Scientist: A binder here has to cover a helical surface where oily and aromatic side chains lie among charged ones, and pay for the water it displaces. The target is a MarR family transcriptional regulator from Acinetobacter.

Target sequence: MNIPTIQRFEEIKDILVYVAFSKHEVTSAELEEHVCDKTRSQLNLKLKALVQAGYLAFTKKRCTRLYVATDKTKQLFGVKA

Starting minibinder: MSEIEILIEYLKDQLSDEEVELIKELWDVKNGLKKSKKSVKEIADELIKAAIKRGSAIAATLAIFIQENQ

The predicted pose of the binder on its target:
């Protein structure tokens, strides 16, 4: 089993699922705590890429990014609009 | 064994033949292993459309993984 490759795939899936099914906006601290073992900086880099690709969006509140899943992502994972 | 071959084997029971072919094409074009008239984005959009049609979150996640991959 090639654990690094499978882990990287599962991590993207787990991030998207967690955010898409959350009933609140999600911080990177919450994702670090509940979803993945990456450092905050590695996680922030991944989140930036997912925003740029149109799968996540964020707003800022008091210098903290609050992530939500875009409609595209909700549709992909079967989340009701 | 390439990263994409590892993932296809890991996920094979969850992927249609159409999705597997699009995944392979997307990977090869992204990594410069194949020349194509279609861009990486165009192939990824085809794969995402196929994934939505079948309701396959797994195929969609693979499209995302490939587009992000260095």
């Amino acid at each position: 089993m090639n654990i690094p490759t499978i882990q990287r795939f599962e991590e993207i899936k787990d991030i998207l699922v967690y955010v898409a099914f959350s009933k609140h906006e999600v911080t990177s601290a919450e994702l670090e705590e509940h979803v993945c073992d990456k450092t905050r900086s590695q996680l922030n880099l991944k989140l930036k890429a997912l925003v740029q690709a149109g799968y996540l969006a964020f707003t800022k509140k008091r210098c903290t990014r609050l992530y939500v899943a875009t409609d595209k992502t909700k549709q992909l994972f079967g989340v009701k609009a | 064994m390439s990263e994409i071959e590892i993932l296809i084997e890991y996920l094979k029971d969850q992927l249609s033949d159409e999705e597997v072919e699009l995944i392979k094409e997307l990977w090869d074009v992204k990594n410069g292993l194949k020349k194509s008239k279609k861009s990486v984005k165009e192939i990824a959009d085809e794969l995402i459309k196929a994934a939505i049609k079948r309701g396959s979150a797994i195929a969609a996640t693979l499209a995302i993984f490939i587009q992000e991959n260095q």

How should I read the comparisons?

Colleague: Every structure is computed, and every verdict on binding is a prediction from a modelled interface, with nothing measured. Each design is made from the baseline, the best so far, and replaces it only by improving on it.

Scientist: What happens with E3→L in the binder's helix 1 and L62→H in helix 4?

Colleague: The modelled interface deteriorates sharply. In the baseline, E3 rests on target T5 and forms a salt bridge with target R8, while L62 lies against target F9. The variant has no reliable pose. Losing the charge pair or putting a polar ring beside F9 could each be responsible.

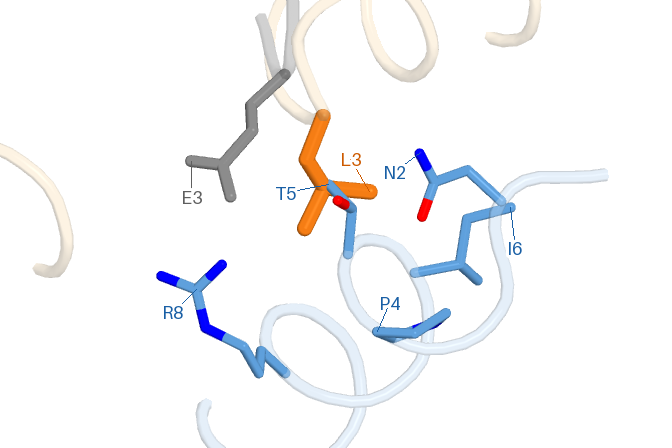
E3→L overlaid on the earlier pose, with the old side chain gray, the new one orange, and target residues including T5 and R8 blue. Each close-up shows one of several predicted models, with close polar atoms joined by dashes; the description keeps to bonds found in a majority of the models.

Scientist: And L7→Y in helix 1 with A60→S in helix 4?

Colleague: There is a large deterioration. L7 normally nestles against target T5, I6 and F9, and A60 against target L76. Both substitutions add bulk and a hydroxyl at mostly nonpolar contacts, which may fit poorly, but the variant cannot be placed confidently and neither change is isolated.

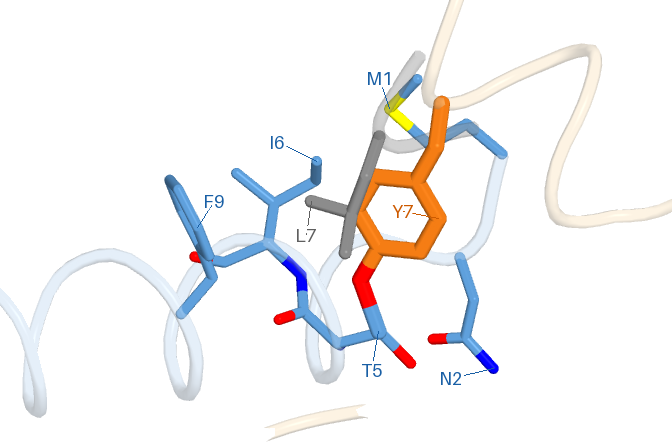
L7→Y beside target T5, I6 and F9.

Scientist: What about I64→S alone, in helix 4?

Colleague: The modelled interface deteriorates. Isoleucine lies against the ring of target Y55, and small, polar serine probably cannot cover that surface. The new pose is too uncertain to confirm this.

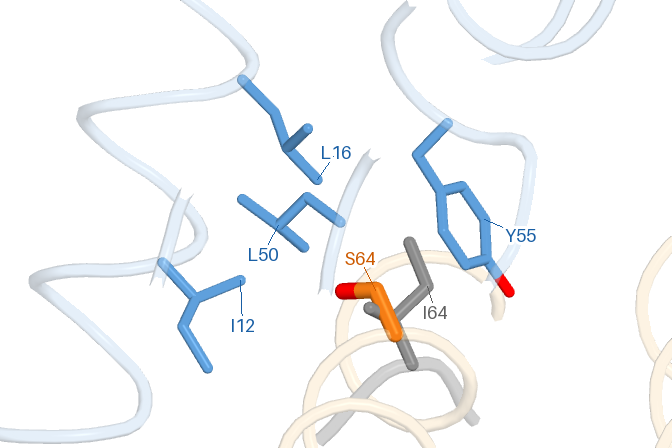
I64→S with target I12, L16, L50 and Y55.

Scientist: Further along that helix, how does E68→V fare?

Colleague: It greatly improves the modelled interface, and V68 enters the baseline. Glutamate pairs with target K46 and touches A49; valine gives up the salt bridge but reaches both A49 and L50 on the target. This patch seems to suit a compact hydrophobic group better than a charge.

Elsewhere, binder D45 gains a salt bridge with target K72, though binder K41 also comes near that like charge. Binder A57 picks up target L76, and binder I58 loses its packing against target F9.

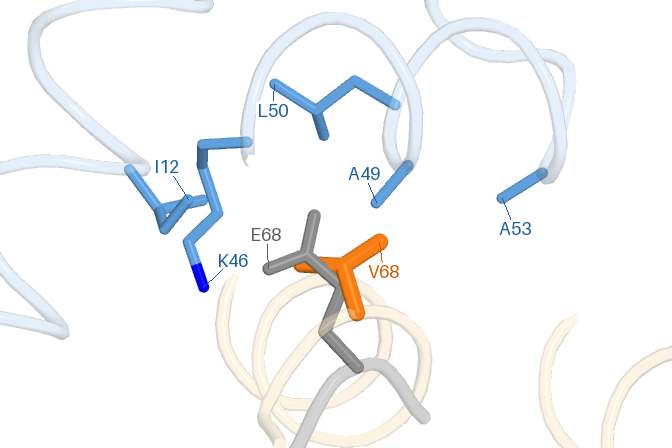
E68→V among target K46, A49 and L50.

Scientist: From there, what does I64→L do?

Colleague: The modelled interface deteriorates severely. In this baseline I64 meets target L16 and Y55, and with leucine no dependable pose emerges. Leucine is just as large and oily but branches farther from the backbone. Taken with serine, that suggests the position needs a particular shape as well as hydrophobicity.

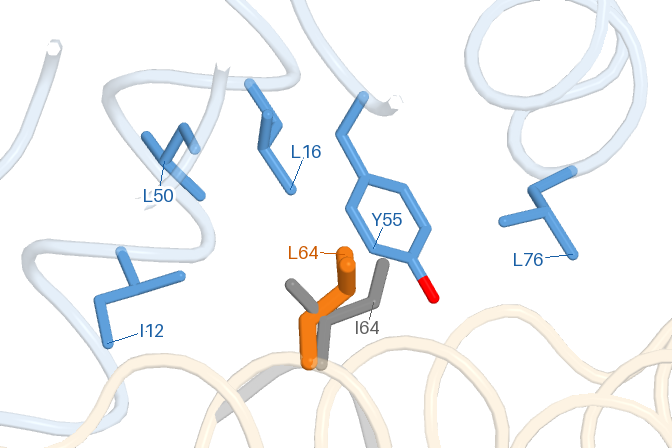
I64→L near target L16 and Y55.

Scientist: How about I52→S, in helix 3?

Colleague: That improves the modelled interface and is carried forward. Isoleucine presses against target Q75 and L76, whereas serine only grazes L76, and binder A57 loses its L76 contact too. These losses don't explain the gain.

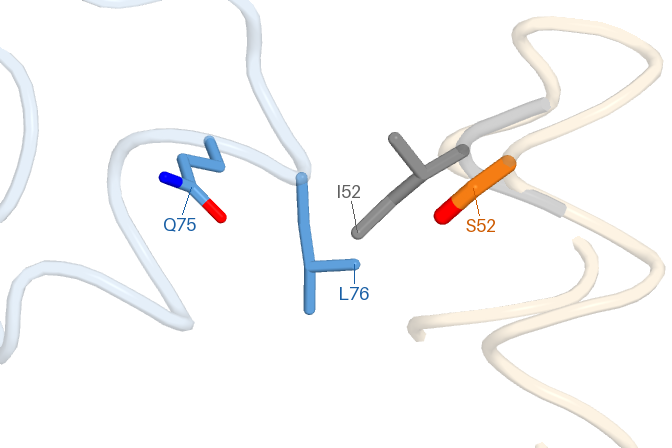
I52→S beside target Q75 and L76.

Scientist: What is the effect of L62→Q?

Colleague: A deterioration of the modelled interface. Glutamine still lies against target F9, while binder I6 shifts from target N2 to I3. A polar amide is presumably a poorer partner for the phenyl ring than leucine's hydrocarbon, even when the contact survives.

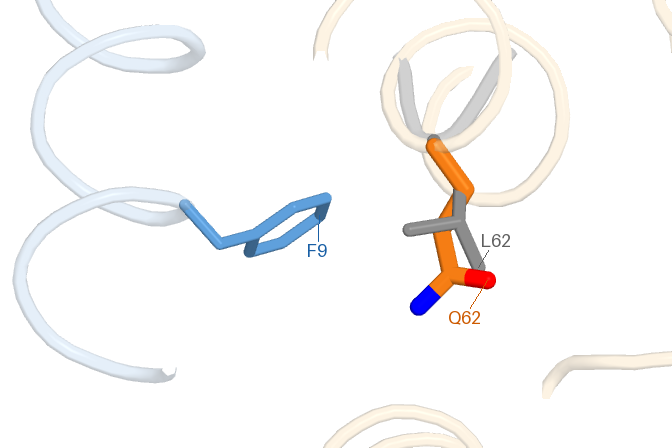
L62→Q next to target F9.

Scientist: And the binder's I6→Y, in helix 1?

Colleague: The modelled interface holds about level, so the baseline stays. Isoleucine touches target N2 and the target's own I6. Tyrosine keeps only N2, while binder E3 gains a hydrogen bond to target T5. The two changes may offset each other.

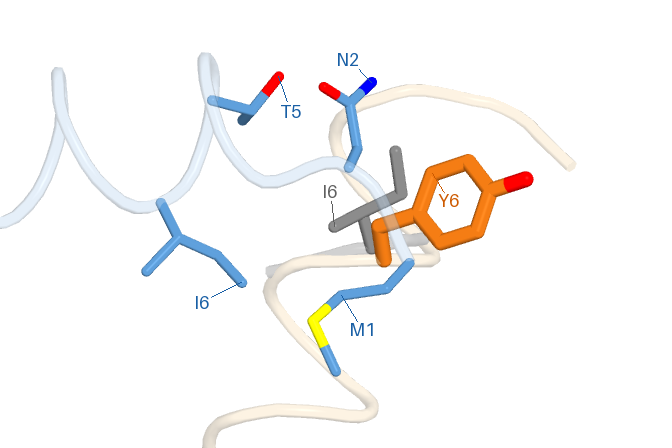
Binder I6→Y with target N2, T5 and I6.

Scientist: What comes of I58→V, in helix 4?

Colleague: The modelled interface is essentially unchanged, and I58 is retained. Isoleucine only brushes target F9 and K13, and valine brushes F9 alone. Removing one carbon from so marginal a contact probably costs little.

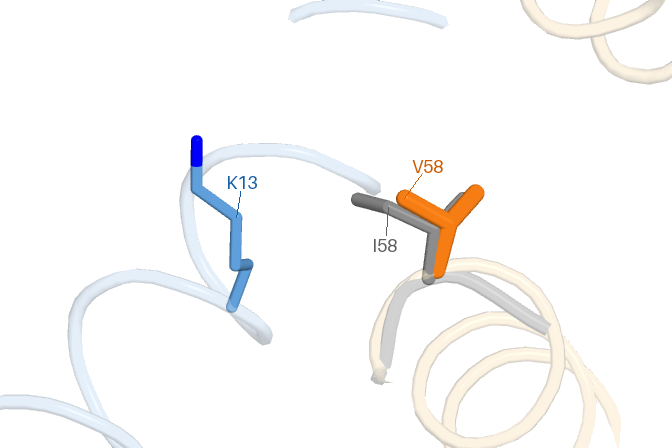
I58→V near target K13.

Scientist: Suppose helix 4 takes A57→F and I64→R together.

Colleague: Then the modelled interface deteriorates badly. Baseline A57 sits against target F77, and I64 against target L16 and Y55; the variant has no trustworthy placement. Phenylalanine may crowd the first site, and arginine may bury a charge in the second. Their shares can't be separated.

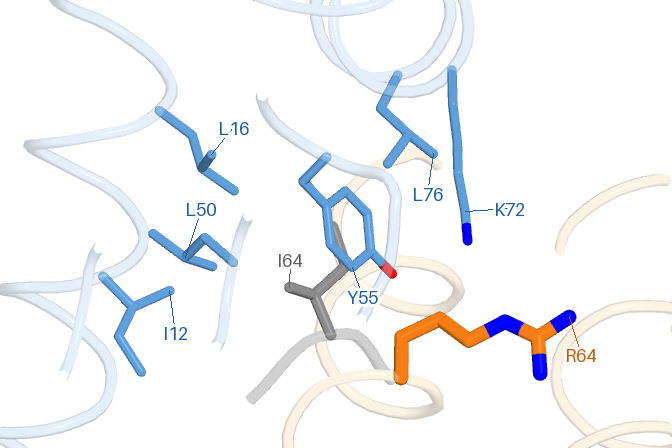
I64→R amid target L16, Y55, K72 and L76.

Scientist: What about Q67→I, on the same helix?

Colleague: The modelled interface suffers a large deterioration. Glutamine both lies against target Y55 and hydrogen-bonds to it. Isoleucine's side chain cannot make that bond and merely skims target A53 and Y55. Binder D45 and K41 also part from target K72, and binder F65 from target I12. The amide may help position the wider interface.

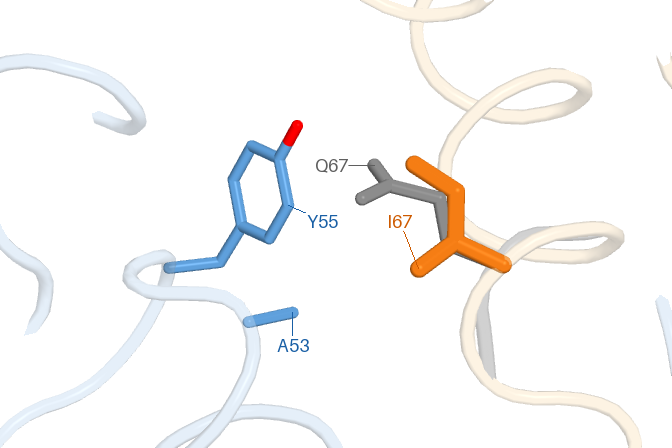
Q67→I beside target A53 and Y55.

Scientist: How does the design with binder I6→E compare?

Colleague: Its modelled interface is about the same, and it isn't adopted. Like tyrosine, glutamate keeps target N2 and loses target I6, while binder E3 gains the hydrogen bond to target T5. With aliphatic, aromatic and acidic residues performing alike, this position looks permissive.

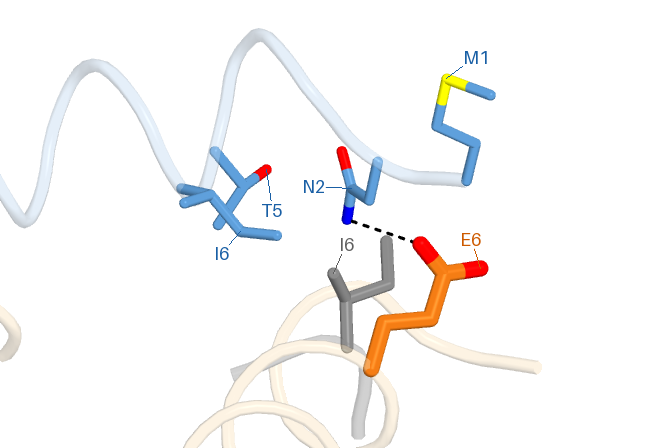
Binder I6→E with target N2, T5 and I6.

Scientist: And next door, L7→D?

Colleague: The modelled interface deteriorates steeply, and no pose is convincing. Leucine's contacts with target T5, I6 and F9 would fall to a short carboxylate, which is costly to remove from water. This single substitution suggests a need for fitted hydrocarbon here, consistent with the earlier design containing Y7.

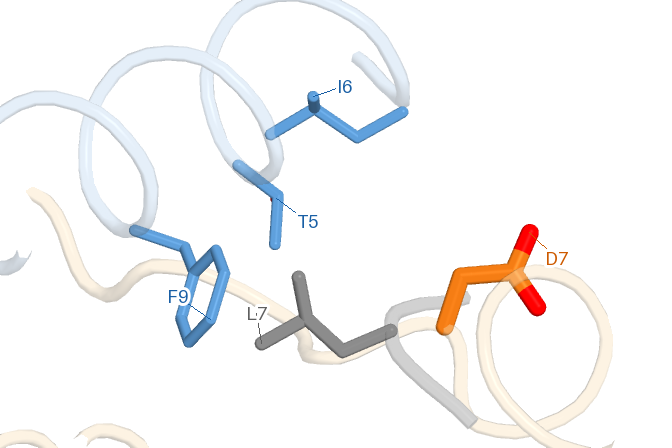
L7→D overlaid on the earlier pose, by target T5, I6 and F9.

Scientist: What follows from I48→Y in helix 3 plus L62→I?

Colleague: A major deterioration of the modelled interface. Tyrosine keeps isoleucine's contact with target Y55, adds a hydrogen bond to it, and reaches target K72 and L76. I62 still meets target F9, and target I12 trades binder F65 for V68. The contacts don't account for the result, and either substitution could be responsible.

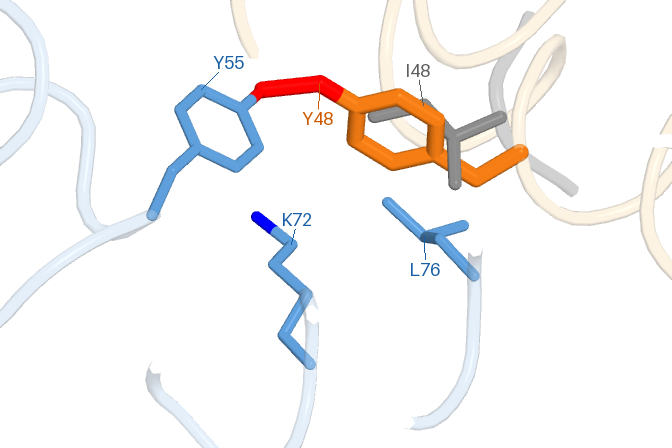
I48→Y among target Y55, K72 and L76.

Scientist: How does T61→P in helix 4 turn out?

Colleague: With proline, the modelled interface deteriorates. It keeps threonine's contacts with target F9 and K13 and adds target F77, which binder A57 loses. Binder I58 regains target F9. Proline lacks the backbone hydrogen that helices use for bonding, so local distortion is a plausible cause.

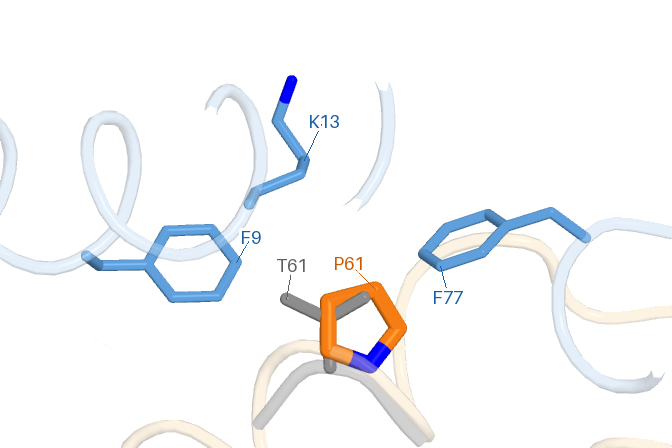
T61→P with target F9, K13 and F77.

Scientist: What about L7→A with L11→I, both in helix 1?

Colleague: The modelled interface deteriorates greatly. Alanine scarcely reaches target T5 and I6 and loses F9. L11 also lies against target F9, but I11 has no stable partner. Binder I6 loses target I6, Y10 its hydrogen bond to target E10, and F65 its contact with target I12.

New contacts from binder E3 and F65 to target T5, and from I58 to target F9, evidently don't compensate. Together, the substitutions seem to loosen helix 1's seating.

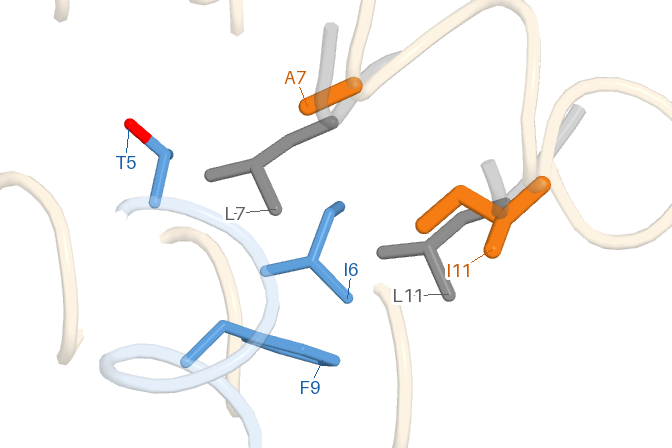
L7→A and L11→I beside target T5, I6 and F9.

Scientist: And D45→W, in helix 3?

Colleague: This design's modelled interface deteriorates. Tryptophan leans on target K72 where aspartate forms a salt bridge. Binder K41 is no longer near that lysine, but less repulsion and added packing apparently don't replace the charge pair.

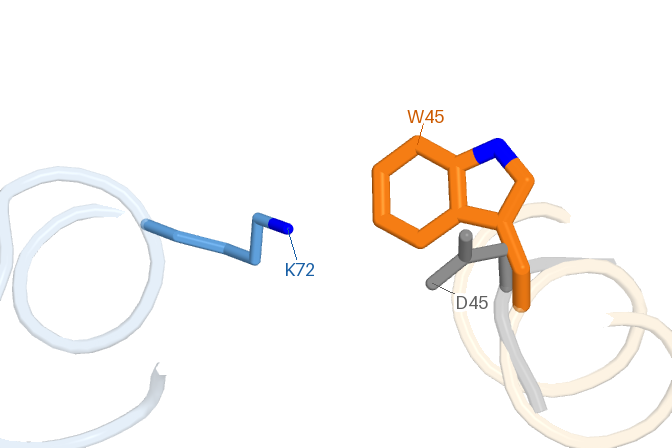
D45→W next to target K72.

Scientist: What do L11→Y and I48→E do together?

Colleague: They improve the modelled interface, and both join the baseline. Y11 keeps leucine's contact with target F9 and hydrogen-bonds to target E10, a bond that binder Y10 gives up. E48 still lies against target Y55, now hydrogen-bonds to it, touches target L76 and forms a salt bridge with target K72.

Binder I58 also settles against target F9 and K13, and I64 reaches target F77, while F65 loses target I12. Both new residues keep their packing while adding polar partners, which may explain the gain, but neither can be credited alone.

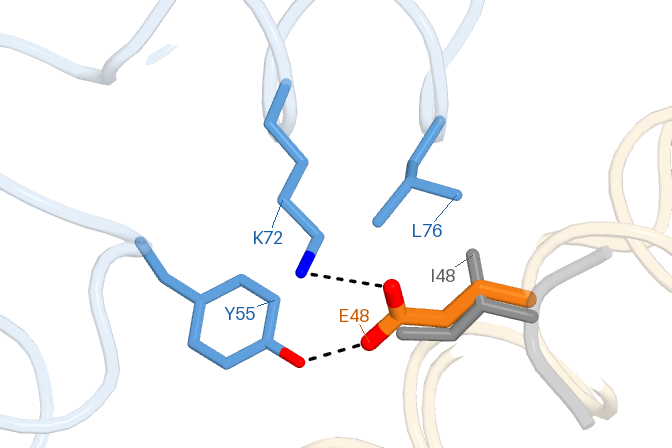
I48→E among target Y55, K72 and L76.

Scientist: Which design is best overall?

Colleague: The one carrying L11→Y, I48→E, I52→S and E68→V. Its modelled interface is confidently placed and greatly improved over the start.

Its sequence: MSEIEILIEYYKDQLSDEEVELIKELWDVKNGLKKSKKSVKEIADELEKAASKRGSAIAATLAIFIQVNQ

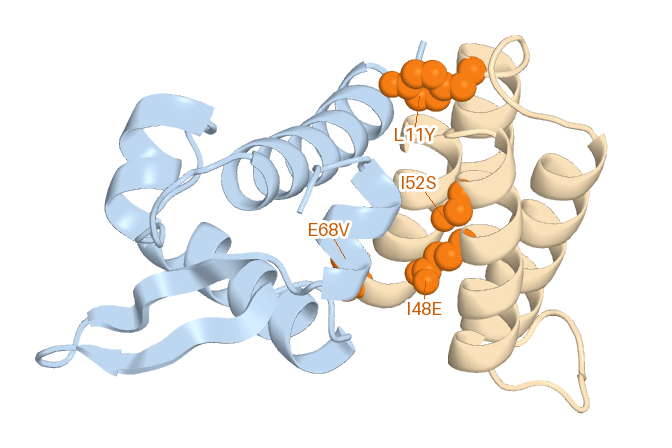
The whole final complex, with the target pale blue, the binder pale orange, and side chains that differ from the start as orange spheres.

Scientist: So what does this target want from a binder?

Colleague: The predictions favor closely fitted hydrophobic side chains: leucines at binder positions 7 and 62 around target F9, isoleucine at 64 against target L16, Y55 and F77, and valine at 68 over target A49 and L50. Around these they favor matched polar groups, with glutamine at 67 for target Y55 and aspartate at 45 for target K72. Tyrosine at 11 and glutamate at 48 are favored as a pair, reaching target E10 and K72 respectively. Serine is preferred to isoleucine at 52, while binder positions 6 and 58 tolerate the substitutions tried.

They argue against a charge at 7, polar replacements at 62 or 64, reshaping 64 even to leucine, proline at 61, and hydrophobic replacements at 45 or 67. Touching more of the target is no guarantee of better predicted binding; each side chain's shape and polarity need to suit the patch it meets.